Reshaping a nanobody against an OB-fold protein from Paracoccus

The target was an OB-fold nucleic acid binding domain-containing protein from Paracoccus, or one domain of it: MLYCPLPGRRRHPLHAPADTGAGDWSGFEDELTSLDATITDLALSGRNPSLQVRARDGLNWTIELVSRDRMLSAGLTERLAAPGDAVSVTGRLSRNTSDTHIKALRLTIAGRAFELFPEELAEG

The starting binder was a 126-residue nanobody: QVQLVESGGGLVQAGGSLRLSCAASGRTDSIQTVGWFRQAPGKEREIVGAINLSAGLMYYADSVRGRVTISRDYAQNTVYLQMNSLKPEDTAVYYCAADVDRTSRLKKSFKEYDYWGQGTQVTVSS

Predicted complex (target, then binder):
């Protein structure tokens, strides 16, 4: 069973709660995909850290990040990224093909790599 | 309607690098996906990686992930496969293939690509 809709009570996507280190990969493809893009916005504080990026075709993509603790462990802070920066994302695409959404395992910004889920990439 | 020509193959020693080129001509604006495939003697043709030309989404097979990079020269309608840290098991004929289907999906088998190049030989010696 690749995903399990909960009976009855939930009305929102299966996202990890704030402050968890565990990833919720339900709703994402198993295959790793990479995207090169430009950062348009950053939301690194708060419950659901993310980047907005513009791909080559002019469409915006949402890059789902990780908890604040995992970002600090990976060395990713707001001082290291800004709108206009080139970014390379490796992660898993949303299975909803009309949803331009990648849950990131790795980011490369200005030549600097940030491993958000190193345990997931080791299974390679 | 679409023609593909690979180049850049050759003999290289293990640990070395090689860049393959896939030059496209004809109705190149119809191409949605370019895939790189390889076939070693006695083996089935296998995907190496693919790029969606609109968004730039990329896929790499696990056997080459971290050692290969696909890139595109938009001005010359050329897709490149940069291969590093080459191993003798990378020895194969390498093919580029194009798909004009307007889906952006990269998880397509070689049977779903309709346009193919002639192939270029890569030989990695120990």
């Amino acid at each position: 069973m690749l995903y399990c809709p909960l009976p009855g009570r939930r009305r929102h996507p299966l996202h990890a709660p704030a402050d968890t280190g565990a990833g919720d990969w339900s709703g994402f493809e198993d295959e790793l995909t990479s995207l090169d893009a430009t950062i348009t916005d950053l939301a690194l504080s708060g419950r659901n850290p993310s980047l907005q990026v513009r791909a080559r075709d002019g469409l915006n993509w949402t890059i789902e990040l990780v908890s604040r603790d995992r970002m600090l462990s990976a060395g990713l802070t707001e001082r290291l990224a800004a709108p206009g920066d080139a970014v390379s994302v490796t992660g898993r695409l949303s299975r909803n093909t009309s949803d331009t959404h990648i849950k990131a395992l790795r980011l490369t910004i200005a030549g600097r790599a940030f491993e958000l889920f190193p345990e997931e990439l080791a299974e390679g | 309607q679409v023609q593909l020509v690979e180049s850049g193959g050759g003999l290289v020693q293990a640990g070395g690098s090689l860049r393959l080129s896939c030059a496209a001509s004809g109705r190149t604006d119809s191409i949605q996906t370019v895939g790189w495939f390889r076939q070693a003697p006695g083996k089935e043709r296998e995907i190496v990686g693919a790029i969606n030309l609109s968004a730039g989404l990329m896929y790499y097979a696990d056997s080459v992930r971290g050692r290969v990079t696909i890139s595109r020269d938009y001005a010359q309608n050329t897709v490149y496969l940069q291969m590093n840290s080459l191993k003798p098991e990378d020895t194969a004929v390498y093919y580029c293939a194009a798909d004009v289907d307007r889906t952006s999906r990269l998880k397509k088998s070689f049977k779903e690509y309709d346009y193919w190049g002639q192939g270029t030989q890569v030989t990695v010696s120990s």

All structures and effects on binding were computed, not measured. Residues were numbered sequentially along each chain, not by an antibody scheme.

The site combined a hydrophobic patch on the target's strands, including Leu35 and Trp61, with polar and charged loops. The binder's CDR2 made most of the initial contacts: Leu57 lay against the patch, while Ser54 and Met58 formed backbone hydrogen bonds with target Asp57 and Ser34. Binder Tyr59 and Lys107 met target Glu31, and framework residues Arg65 and Tyr74 rested on target Leu32 and Arg56, respectively. Each step was compared with the template, the best binder so far.

1. Ala55Val/Gly56Leu/Leu57Phe, all in CDR2, sharply reduced predicted binding. Binder Ala55 and Gly56 had only grazed the target, while Leu57 had nestled against target Thr33, Leu35 and Trp61. The variant could not be placed reliably, perhaps because three larger neighbors crowded the loop.

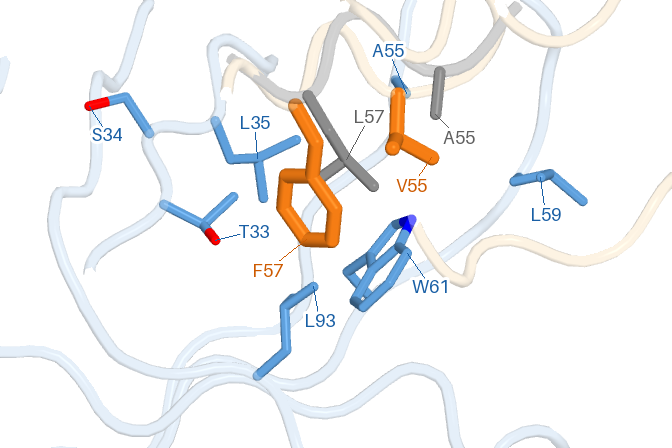
Leu57Phe and Ala55Val near target Thr33, Leu35 and Trp61, with old side chains gray, new ones orange and target residues blue. Throughout, dashed lines are the polar contacts of just the one model drawn; the description keeps to bonds found in a majority of the models.

2. With Leu57Phe/Tyr59Val, predicted affinity was far lower. An aromatic ring replaced the leucine on the hydrophobic patch, and a short valine replaced the tyrosine that had reached target Glu31. No dependable pose emerged, and either swap could have been responsible.

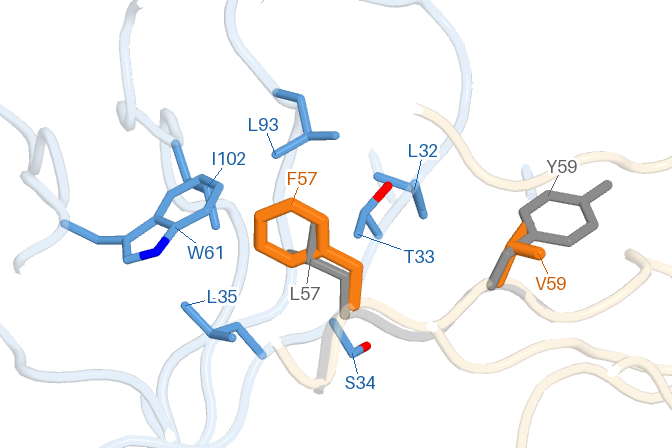
Leu57Phe/Tyr59Val, overlaid on the template's pose, near target Leu32, Leu35 and Trp61.

3. Ser54Arg/Gly56Phe/Tyr59Asn also greatly reduced predicted binding. Two small CDR2 residues became bulky, including the serine whose backbone had bonded to target Asp57, and the ring against target Glu31 was removed. The binding geometry became too uncertain to separate these effects.

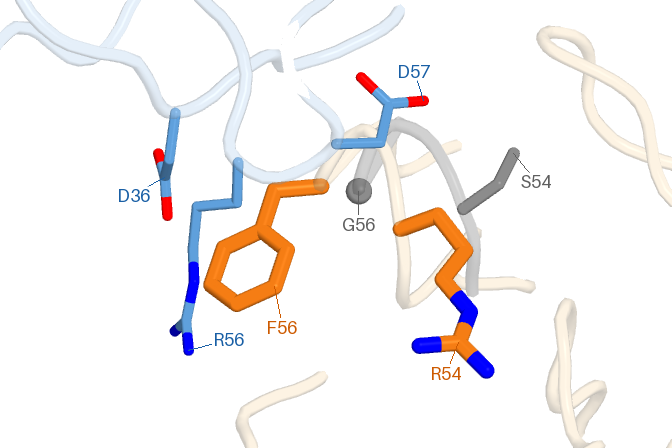
Gly56Phe and Ser54Arg near target Asp36, Arg56 and Asp57.

4. Leu57Gln/Arg105Lys gave much lower predicted affinity, with no trustworthy pose. Binder Arg105, in CDR3, had merely brushed target Glu29 and Thr97, and lysine kept its charge. Putting polar glutamine on the hydrophobic patch seemed the likelier cost, though it was not tested alone.

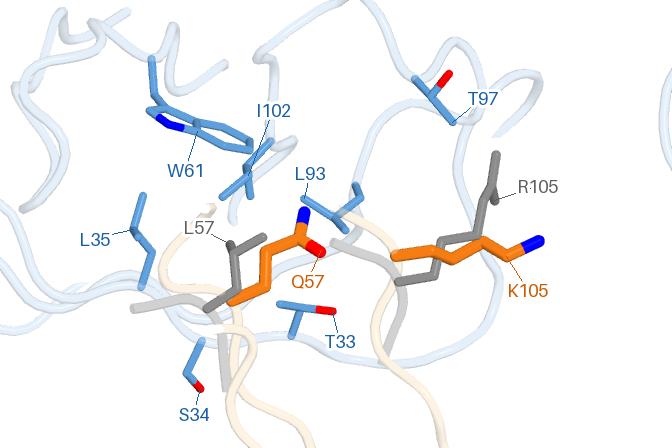
Leu57Gln/Arg105Lys, superimposed on the template's pose, near target Leu35, Trp61 and Thr97.

5. Predicted binding was reduced by Ser54Pro/Met58Glu. Both binder positions had formed backbone hydrogen bonds, with target Asp57 and Ser34. Proline lacks an amide hydrogen, and glutamate brought negative charge toward an acidic surface, but without a credible pose both explanations remained conjecture.

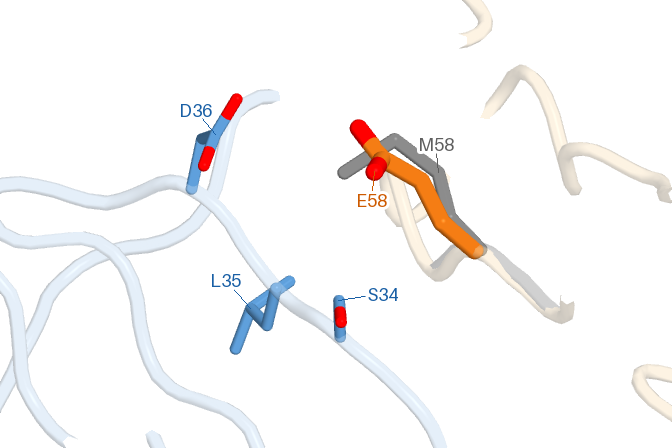
Met58Glu, laid onto the template's pose, beside target Ser34, Leu35 and Asp36.

6. Ala55Val/Met58Ile/Lys107Trp lowered predicted affinity greatly. Two branched side chains entered CDR2, one at the position paired with target Ser34, and CDR3 lost a positive charge beside target Glu31. The variant's placement was uncertain, so no single swap could be blamed.

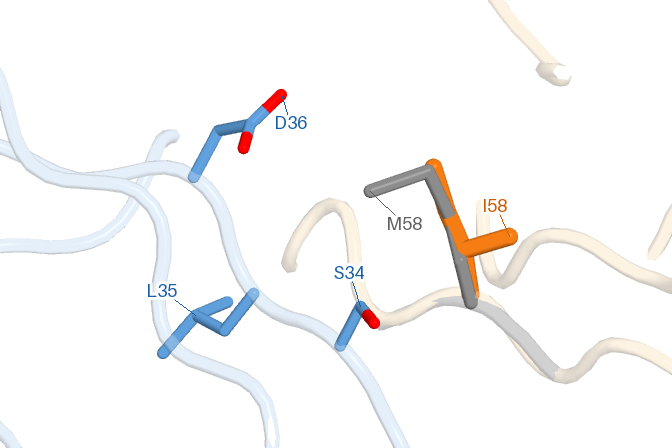
Met58Ile, overlaid on the template's pose, beside target Ser34, Leu35 and Asp36.

7. Ser104Asn, in CDR3, greatly improved predicted binding. The serine had made no lasting contact, whereas asparagine settled against target Trp61. Its longer side chain probably let CDR3 reach the patch that CDR2 already used. This variant became the template.

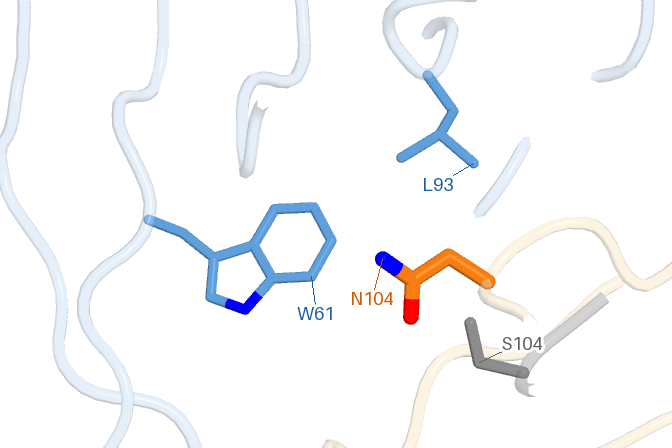
Ser104Asn beside target Trp61 and Leu93.

8. With Ala55Thr/Met58Leu/Val100Leu, predicted affinity fell steeply and no reliable pose remained. Binder Ala55 had skimmed several target residues, including Leu35 and Trp61, Met58 had paired with target Ser34, and Val100 had made no stable contact. Branching at position 55 may have disturbed CDR2, but the swaps were not separated.

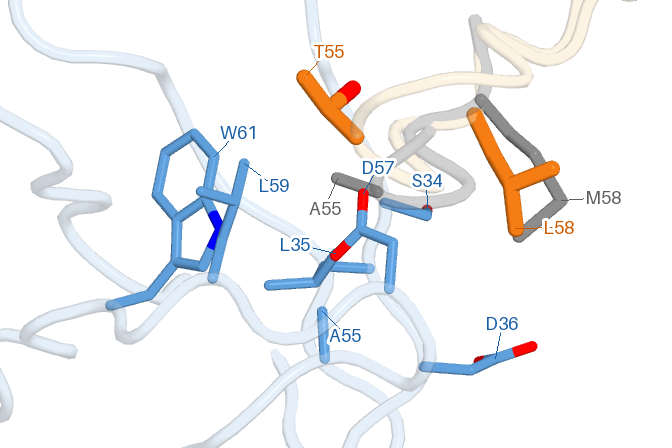
Met58Leu and Ala55Thr near target Ser34, Leu35, Asp57 and Trp61.

9. Leu57Arg/Tyr59Leu reduced predicted binding by a wide margin. It put a charge where leucine had covered target Leu35 and Trp61, and removed the ring beside target Glu31. Burying arginine would plausibly be costly, although no dependable pose was available to show it.

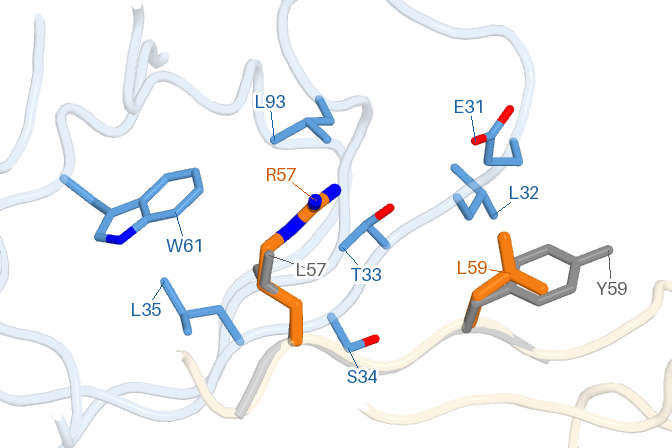
Leu57Arg/Tyr59Leu, superimposed on the template's pose, near target Glu31, Leu35 and Trp61.

10. Asn52His/Lys108Tyr gave higher predicted affinity. Binder position 52, in CDR2, had no regular contact before or after. In CDR3, Lys108 had likewise been unengaged, but tyrosine lay against target Glu29 and Glu31 and hydrogen-bonded to Glu29 and Thr33. A broad ring with a hydroxyl seemed well suited to this polar edge, though histidine might have helped indirectly. Both swaps joined the template.

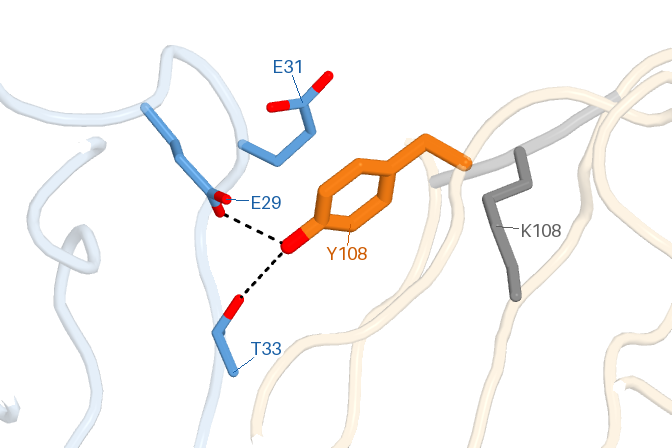
Lys108Tyr beside target Glu29, Glu31 and Thr33.

11. Ser54Arg on its own strongly reduced predicted binding. The serine had lightly touched target Arg56 and Asp57, while arginine only brushed target Asp57 and Leu59. The binder shifted, losing hydrogen bonds from its Tyr74 to target Arg56 and from its Asn104 to the backbone of target Thr97, along with Tyr108's packing against target Glu29. A long, positive side chain may have fitted poorly so near target Arg56.

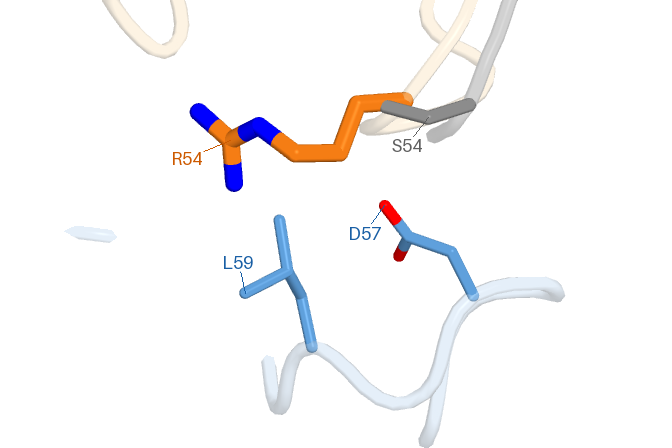
Ser54Arg near target Asp57 and Leu59.

12. Predicted affinity was much lower with Ser54His/Leu57Tyr/Met58His. Locally, little changed: binder His54 still grazed the same loop, Tyr57 covered the same patch, and His58 kept the backbone bond to target Ser34 while also leaning on it. Binder Tyr74 lost its hydrogen bond to target Arg56, but the contacts did not fully explain so large a drop.

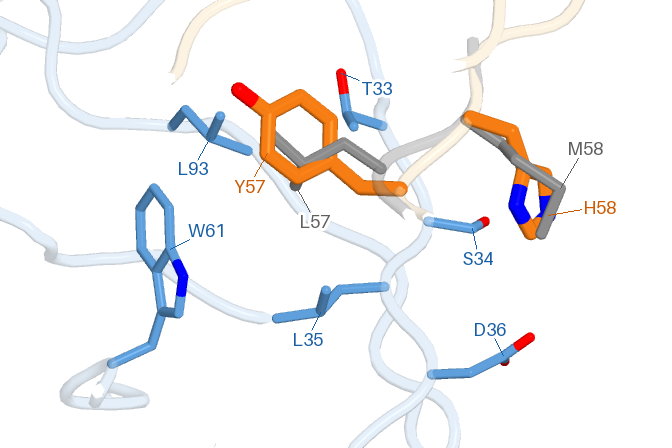
Leu57Tyr and Met58His near target Ser34, Leu35, Trp61 and Leu93.

13. Gln32Asn/Met58Ile/Asp101Glu improved predicted binding. Binder positions 32, in CDR1, and 101, in CDR3, had no persistent target contact in either form. Ile58 preserved the backbone bond to target Ser34, and binder Ser54 gained packing against target Asp57. The loops may have settled slightly differently, but no one swap could be credited. All three passed into the template.

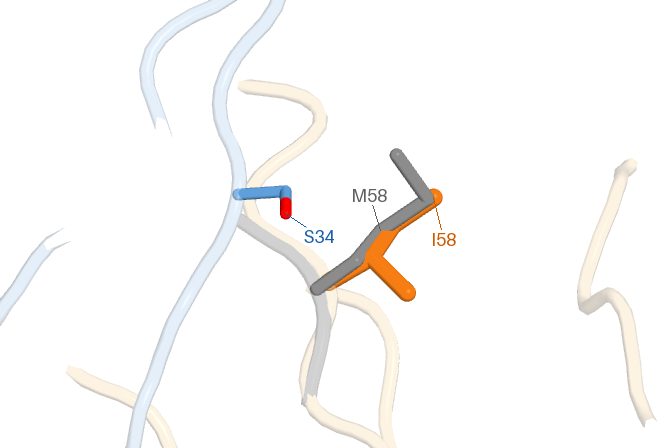
Met58Ile beside target Ser34, with the previous binder laid onto the new pose.

14. Thr33Val/Ala55Val/Tyr108Lys left predicted affinity far lower. Binder position 33, in CDR1, stayed out of contact. Val55 now pressed on target Trp61, and Lys107 gained contact with target Glu31, but Lys108 lost the tyrosine's hold on target Glu29 and Glu31. Hydrogen bonds from binder Ser54 to target Asp57 and from Asn104 to target Thr97 also vanished. The lost tyrosine probably mattered, and valine may have displaced CDR2.

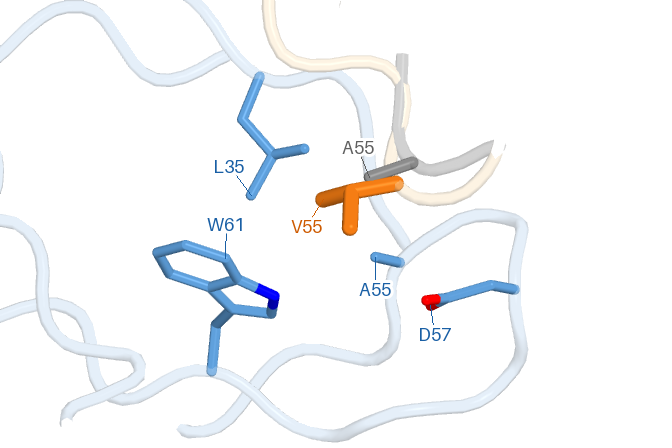
Ala55Val among target Leu35, Ala55, Asp57 and Trp61.

15. Ser54Gln left predicted binding essentially unchanged. Glutamine gave up serine's hydrogen bond to target Asp57 but still rested against it. That bond therefore seemed dispensable, and size alone seemed insufficient to explain arginine's effect here. The template kept serine.

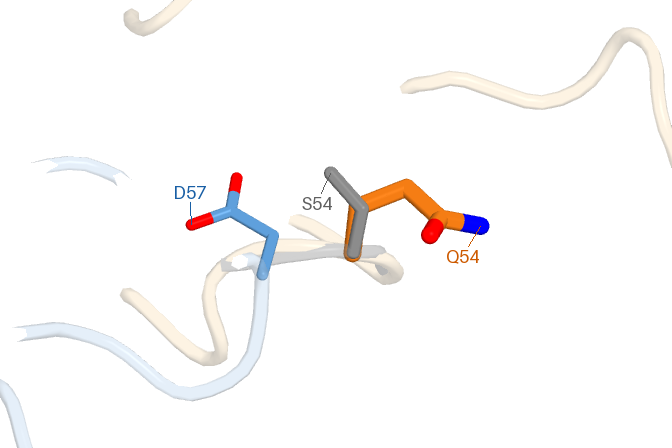
Ser54Gln beside target Asp57.

The best design came from step 13 and carried Gln32Asn/Asn52His/Met58Ile/Asp101Glu/Ser104Asn/Lys108Tyr. Its interface was modelled with confidence, and its predicted affinity was far higher than at the start.

Its sequence was: QVQLVESGGGLVQAGGSLRLSCAASGRTDSINTVGWFRQAPGKEREIVGAIHLSAGLIYYADSVRGRVTISRDYAQNTVYLQMNSLKPEDTAVYYCAADVERTNRLKYSFKEYDYWGQGTQVTVSS

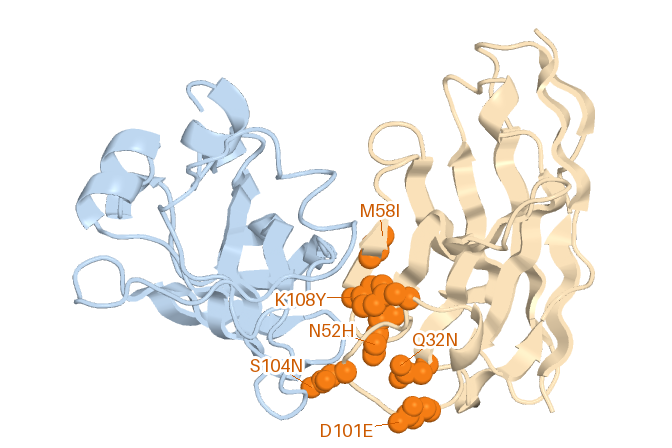
The final complex, with the target pale blue, the binder pale orange and side chains differing from the start as orange spheres.

For this target, the predictions favored a largely preserved CDR2 and a more engaged CDR3. In CDR2, that meant Leu57 on target Thr33, Leu35, Trp61 and Leu93, a backbone bond from position 58 to target Ser34, Tyr59 against target Glu31, and neutral, polar serine or glutamine at 54. Framework Arg65 and Tyr74 supported the interface at target Leu32 and Arg56.

In CDR3, they favored asparagine at 104, which ultimately bonded to the backbone of target Thr97, and tyrosine at 108 against target Glu29 and Glu31. Binder Arg105, initially peripheral, ended up lying on target Trp61, Leu93 and Thr97 and hydrogen-bonding to the backbones of target Ser94, Asn96 and Asp99.

The clearest thing to avoid was arginine at binder position 54. Enlarging Ala55 or Gly56, putting aromatic, polar or charged residues at 57, and removing Tyr59 or Tyr108 also accompanied lower predicted affinity, though always alongside other swaps.